Side-chain replacements in a minibinder for 5-formyltetrahydrofolate cyclo-ligase

The target was 5-formyltetrahydrofolate cyclo-ligase from Brockia lithotrophica.

Target sequence: MQSPTERAKRLWRRAARTLRALLPEAYRREAEAAIVCNLRALIAAAGVREIGVYAPLPGEVDLSALYRVWEEEGKTLFWPRVERPDAPLAYRPARRSELVPGAYGVWEPPPGPPAALPEVLLVPGLLFSRTGYRLGYGGGYYDRTLSAYSGRAIGVSFAALLFADVPRDPWDVPLREIVTERETLSFPRGANFC

Starting binder sequence: MRRVRDESEAAAGLAVLATLLEGIEELAAEGDDPLLEQFARAFFDYYRELRRRFRDDPDVRRRLRRLAREARRVVRRARRRRR

Modelled complex:
Amino acid sequence: MQSPTERAKRLWRRAARTLRALLPEAYRREAEAAIVCNLRALIAAAGVREIGVYAPLPGEVDLSALYRVWEEEGKTLFWPRVERPDAPLAYRPARRSELVPGAYGVWEPPPGPPAALPEVLLVPGLLFSRTGYRLGYGGGYYDRTLSAYSGRAIGVSFAALLFADVPRDPWDVPLREIVTERETLSFPRGANFC
Amino acid sequence: MRRVRDESEAAAGLAVLATLLEGIEELAAEGDDPLLEQFARAFFDYYRELRRRFRDDPDVRRRLRRLAREARRVVRRARRRRR
């Protein structure tokens, strides 16, 4: 028996996957360039040297150009790794050139000892809401990671995939910011603190 | 040029509405009233934002009106069947 929210999430995920396949290539390229600029400005203002990033799945915002810039600036990038299906993501520092293929076709850092989460995490998703929530792929990895995370969780999305609201459960964790090519949205501080 | 960027953004937004409309049509055919109303709300919220953003583009406004008319038709028909 599936809850009404679980049914809504499943149908919305199907719609989101269709949308990602249909977004025009020119739009994606232009939007990614602008998102890179907006994120670079946001991170520079924050003054952080350690950033949790993501290796993009197909259809996610591709930040590869920005990662190169950050590595050249001497920042340390932390990359998520799936260790087990029911656990939070394990983050490890690595250069982008050191990533290896992961089980889900996502590039991951090599195995190694656990690292503390950096003060900023860039968070991908299928859809985002103007109320500060994301709809993920259904594995729960980011939800479990963010539930205990006290830093700044920054959603990264195309504006076309930003909706007024998305289906969510009471335990879903809101983001601190959402960055798109058009705007950066900020949300009440209490939402991201433990 | 600004016109090229506006065209790609409009195309992306229209693709989103078309996809939501397909979902509305499927949910209406299946009789899933709570999810139909949720998708309809999302469609019309998104439609109003695009209408505002592209208010000075007659071609985009015409295409938006066509999608909105179809969404309204499907939702009204589904609501009538519930009675």

All structures and effects on binding described here were computed predictions, and none was measured.

The first variant changed the binder's Val4 to His and Thr19 to Lys. The predicted binding verdict: much worse. Val4, in the opening loop, had grazed the target's Glu30, while Thr19, in the first helix, had rested against the target's Thr18 and Leu19. The variant could not be placed reliably. A charged lysine may have been a poor neighbor for that leucine, but either replacement could have been responsible.

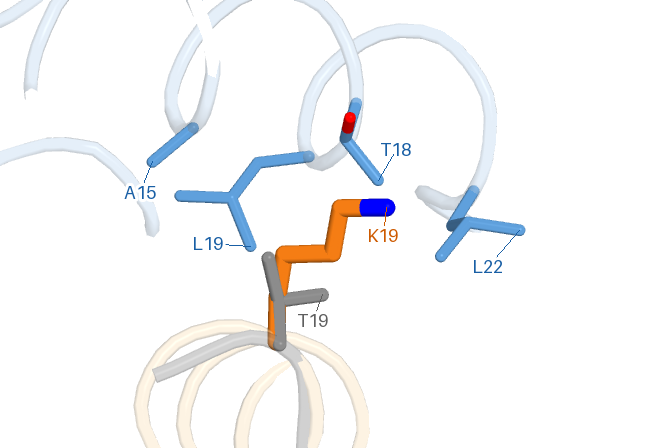
Thr19 to Lys, overlaid on the earlier pose, with the old side chain in gray, the new one in orange and the target's Ala15, Thr18, Leu19 and Leu22 in blue. The close-ups each come from a single predicted structure, whose polar contacts are dashed; some don't hold up in repeat predictions, and the text doesn't count them.

For Ser8 to Gly with Phe39 to Leu, the computed result was a large setback. Ser8, in the first helix, had hydrogen-bonded to the target's Glu30, and Phe39, in the second, had covered the target's Leu11, Trp12 and Ala15. No dependable binding arrangement emerged. Glycine lacks serine's hydroxyl and tends to loosen helices, while leucine offers less surface than phenylalanine, so both were plausible liabilities.

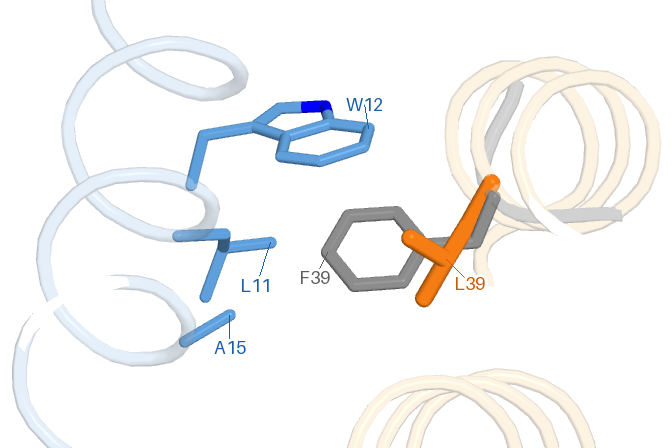
Phe39 to Leu, overlaid on the earlier pose beside the target's Leu11, Trp12 and Ala15.

The model suggested that Arg5 to Gln with Leu35 to Ile left affinity far lower than before. In the opening loop, Gln5 kept arginine's faint contact with the target's Glu30 but lost one with Glu181. In the second helix, Ile35 met the target's Arg7, Ala8 and Leu11 just as leucine had. These contacts did little to explain the drop, although removing a positive charge near acidic residues may have mattered.

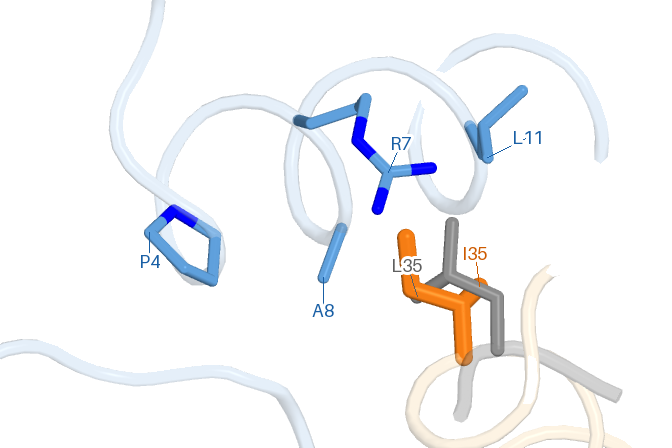
Leu35 to Ile beside the target's Pro4, Arg7, Ala8 and Leu11.

Introduced into the binder, Ala12 to Trp and Arg53 to Pro severely compromised predicted affinity. Ala12, in the first helix, had sat against the target's Tyr27, and Arg53, in the second, against the target's like-charged Arg182. The variant's position on the target was uncertain. Tryptophan may have been too bulky for the space, and proline, which cannot donate a backbone hydrogen bond, may have disrupted its helix.

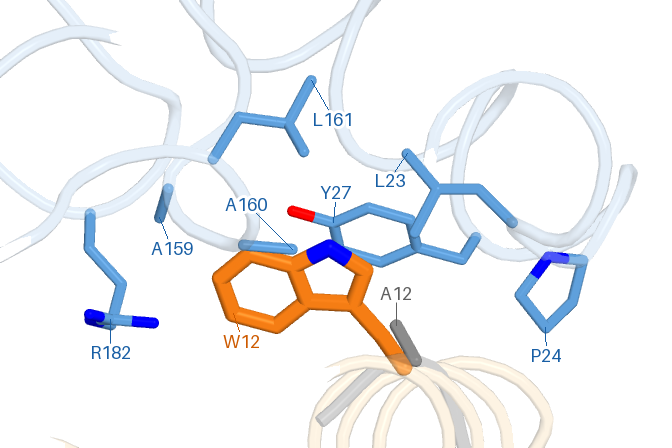
Ala12 to Trp, overlaid on the earlier pose among target residues including Leu23, Tyr27, Ala160 and Leu161.

With Arg5 to Leu and Leu35 to Val, the verdict was that modelled binding worsened. Leu5 leaned more fully on the target's Glu30 than arginine had, but the shorter Val35 lost the target's Arg7 and Leu11, retaining only Ala8. The binder's Ser8 also lost its hydrogen bond, and its Tyr46 no longer packed against the target's Ala160. Reduced reach at position 35 was one possible cause, though the Arg5 charge had again disappeared too.

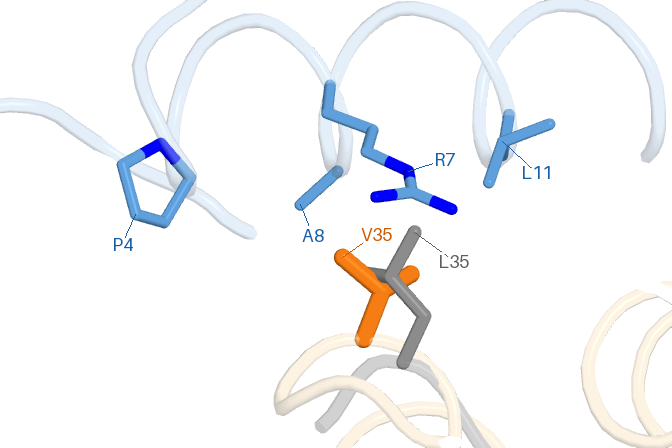
Leu35 to Val beside the target's Pro4, Arg7, Ala8 and Leu11.

Leu20 to Met with Asp45 to Glu amounted to a major predicted setback. Leu20, in the first helix, had nestled against the target's Trp12 and Phe163, and Asp45, in the second, had touched the target's Ala164. Both replacements were chemically mild, yet the model found no trustworthy placement. Leucine's shape may have suited those aromatic rings, but there were no reliable new contacts to confirm it.

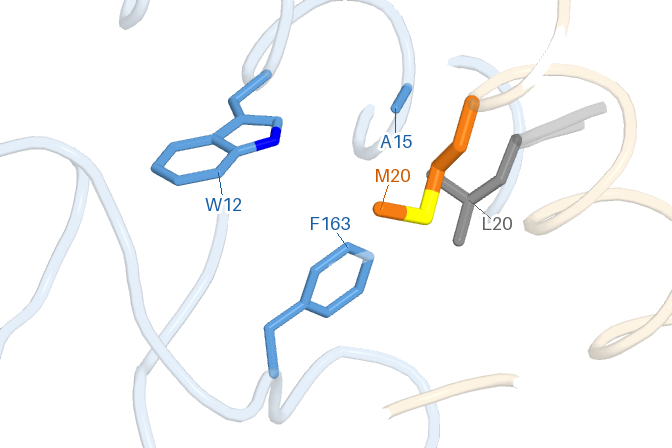
Leu20 to Met beside the target's Trp12, Ala15 and Phe163.

According to the model, Glu9 to Asp with Phe39 to Gln left affinity much lower. Glu9, in the first helix, had lain against the target's Tyr27, and Phe39 against the nonpolar patch around the target's Trp12. This variant also lacked a convincing bound structure. Polar glutamine was probably ill suited to that patch, though shortening Glu9 could have contributed. The starting sequence remained the working design.

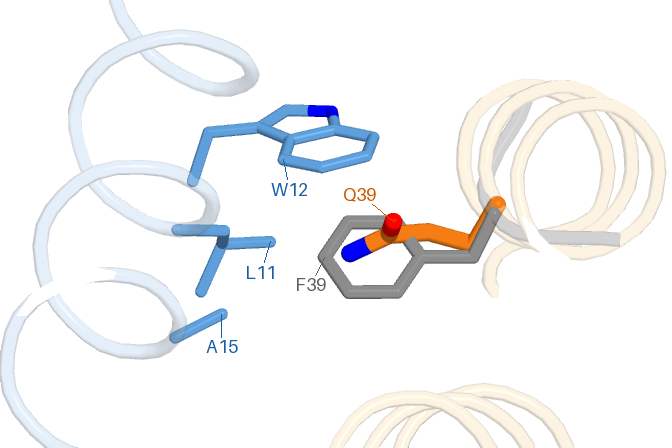
Phe39 to Gln, overlaid on the earlier pose beside the target's Leu11, Trp12 and Ala15.

Introduced together, Thr19 to Val and Tyr46 to Lys improved predicted affinity, and this variant became the working design. Valine, shaped like threonine with a methyl in place of the hydroxyl, kept the target's Thr18 and Leu19 and added Ala15. In the second helix, Tyr46 had hydrogen-bonded to the backbone of the target's Ala160. Lys46 instead bonded to the target backbone at Ala159 and Leu162, while staying against Phe163.

Lysine seemed well matched to this target loop, offering an amino group to backbone carbonyls and a hydrocarbon stem to the ring, but neither replacement was tested alone. Elsewhere, the binder's Arg2 gained contact with the target's Ala33, Ala34 and Cys37, while its Ser8, Glu9 and Phe39 drew away from the target's Ala26, Tyr27 and Leu11, respectively.

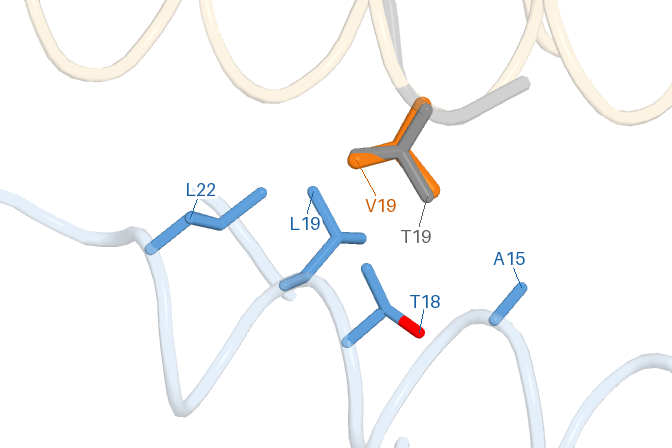
Thr19 to Val beside the target's Ala15, Thr18, Leu19 and Leu22.

The predicted binding verdict for Leu35 to Met with Glu49 to Arg: improved, and both were carried forward. Met35 touched the target's Ala8 and Leu11, as leucine had. Further along the second helix, Glu49 had formed a salt bridge with the target's Arg182, whereas Arg49 lay against the target's Arg130 despite their like charges. The binder's Val19 lost the target's Ala15, and the binder's own Glu30 lost a salt bridge to the target's Arg7. None of this readily explained the gain. However, Lys46 acquired a hydrogen bond to the backbone of the target's Ala160, so better seating on that loop may have helped.

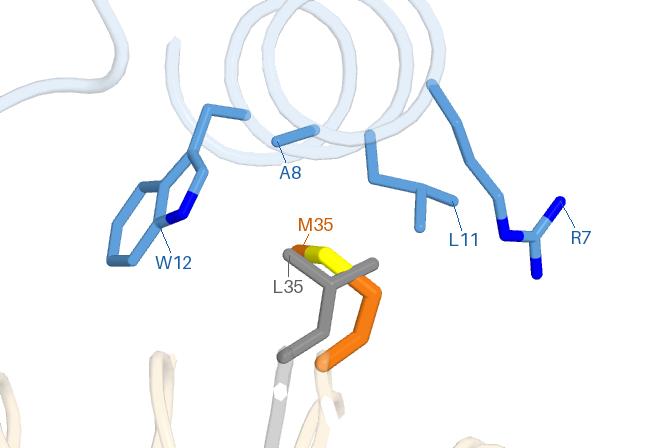
Leu35 to Met beside the target's Arg7, Ala8, Leu11 and Trp12.

For Val19 to Phe with Lys46 to Met, the prediction was a steep setback. Phe19 kept the target's Leu19 and traded Thr18 for Ala15, which the binder's Phe39 ceased to touch. Met46 made no lasting contact with the target. Methionine has roughly lysine's length without its amino group, so the lost backbone hydrogen bonds were a likely cause, possibly compounded by crowding from the new ring.

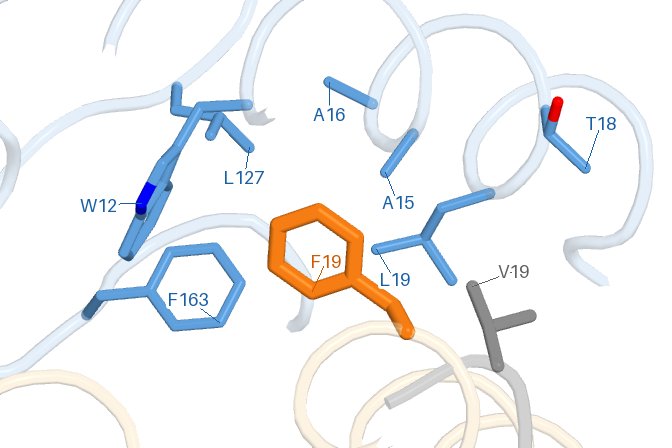
Val19 to Phe among target residues including Trp12, Ala15, Thr18, Leu19 and Phe163.

The model suggested that Ser8 to Asn with Leu27 to Gln left affinity about where it was. Asn8 preserved the hydrogen bond to the target's Glu30 and the contact with Tyr27, and also reached Ala26. Position 27, in the first helix, only skimmed the target, at Leu11 before and at Leu11 and Arg14 afterward. Another small hydrogen-bond donor thus appeared acceptable at position 8, but the working design stayed unchanged.

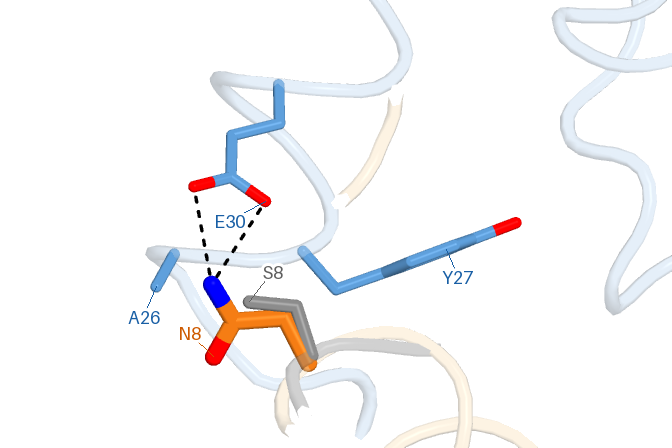
Ser8 to Asn beside the target's Ala26, Tyr27 and Glu30.

Placed in the working design, Glu9 to Met and Ala12 to Val greatly compromised expected affinity. Glu9 had by then formed a salt bridge with the target's Arg182, and Ala12 had still adjoined the target's Tyr27. The variant docked differently, with neither new side chain holding a consistent contact. The missing charge, extra bulk at position 12, or both may have dislodged it.

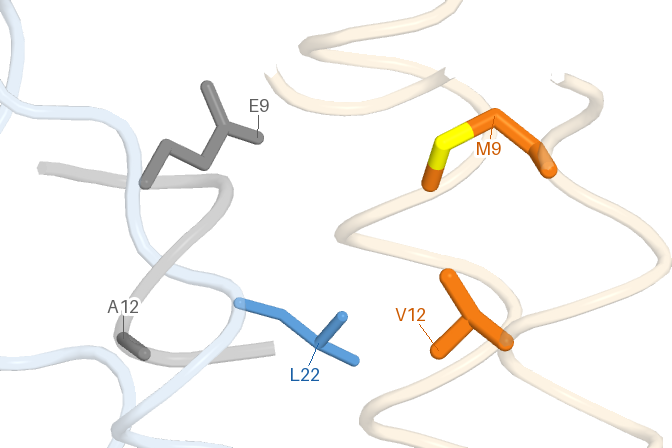
Ala12 to Val and Glu9 to Met, with the old binder overlaid on the new pose and the target's Leu22 drawn.

For Val19 to Asn with Asp45 to Ala, the computed verdict was far worse binding. Val19 had rested on the target's Thr18 and Leu19, whereas Asp45 had only brushed the target's Ala164. The variant could not be positioned with confidence. Since Asp45 had been so peripheral, suspicion fell more on polar asparagine facing a largely nonpolar surface, though the effects were not separated.

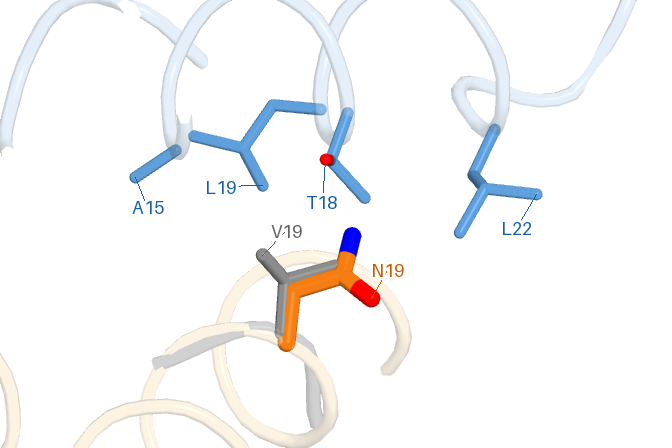
Val19 to Asn, overlaid on the earlier pose beside the target's Ala15, Thr18, Leu19 and Leu22.

Ser8 to Leu with Gln38 to Phe added up to a large modelled setback. Leu8 touched the target's Ala26 and Tyr27 but could not hydrogen-bond to Glu30. In the second helix, Gln38 had hydrogen-bonded to the target's Trp12, while Phe38 simply pressed against Trp12 and Pro167. The binder's Arg2 and Val4 also lost contacts. Added nonpolar surface apparently did not make up for the hydrogen bonds and the loosened opening loop.

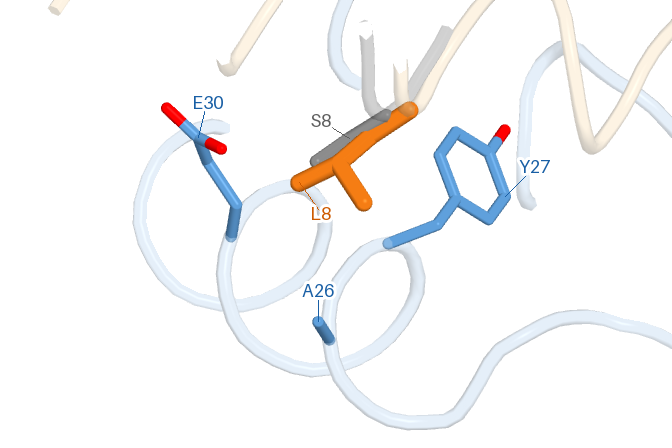
Ser8 to Leu beside the target's Ala26, Tyr27 and Glu30.

The model indicated that Val4 to Trp with Phe39 to Val left affinity far below that of the working design. Val4 had been tucked among the target's Tyr27, Glu30, Ala31 and Glu181, but Trp4 retained only Glu30. The binder's Arg5 lost its salt bridge and backbone hydrogen bond to that same glutamate. Val39 kept the target's Trp12 but no longer reached Ala15. One replacement may have been too large for its site and the other too small.

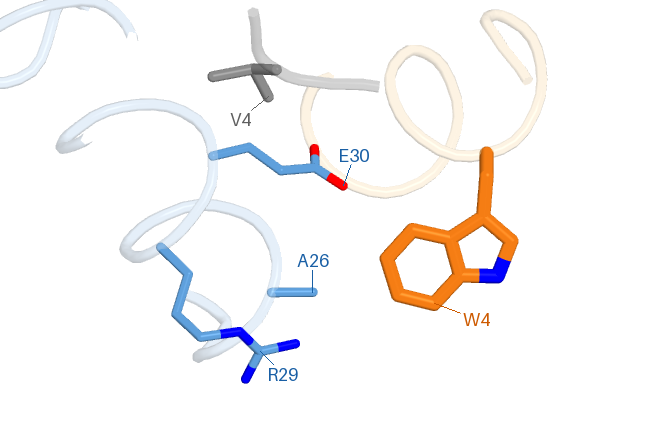
Val4 to Trp, with the old binder overlaid on the new pose beside the target's Ala26, Arg29 and Glu30.

The best design overall carried Thr19 to Val, Leu35 to Met, Tyr46 to Lys and Glu49 to Arg. It was predicted to bind far better than the start, with a confidently modelled interface.

Final binder sequence: MRRVRDESEAAAGLAVLAVLLEGIEELAAEGDDPMLEQFARAFFDKYRRLRRRFRDDPDVRRRLRRLAREARRVVRRARRRRR

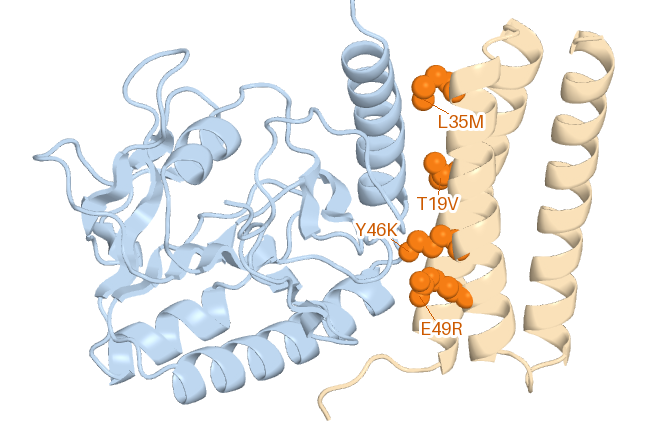
The whole final complex, with the target in pale blue, the binder in pale orange and the side chains that differ from the start as orange spheres.

For this target, the predictions favored a nonpolar center, with the binder's Val16, Val19, Leu20, Phe39 and Ala42 covering the target's Trp12, Ala15, Leu19 and Phe163, and Met35 extending the patch to the target's Ala8 and Leu11. Around it, they favored hydrogen-bonding side chains: Lys46 for the target backbone at Ala159, Ala160 and Leu162, Gln38 for the target's Trp12, and serine or asparagine at position 8 for the target's Glu30. Compact Val4 and Ala12 fitted beside the target's Tyr27, while Arg5 and Glu9 complemented the charges of the target's Glu30 and Arg182.

The predictions argued against extra bulk at binder positions 4 and 12, large or strongly polar residues at 19, isoleucine or valine at 35, smaller residues at 39, and nonpolar substitutes at 8, 38 and 46. Because every variant carried paired replacements, each of these preferences remained an inference.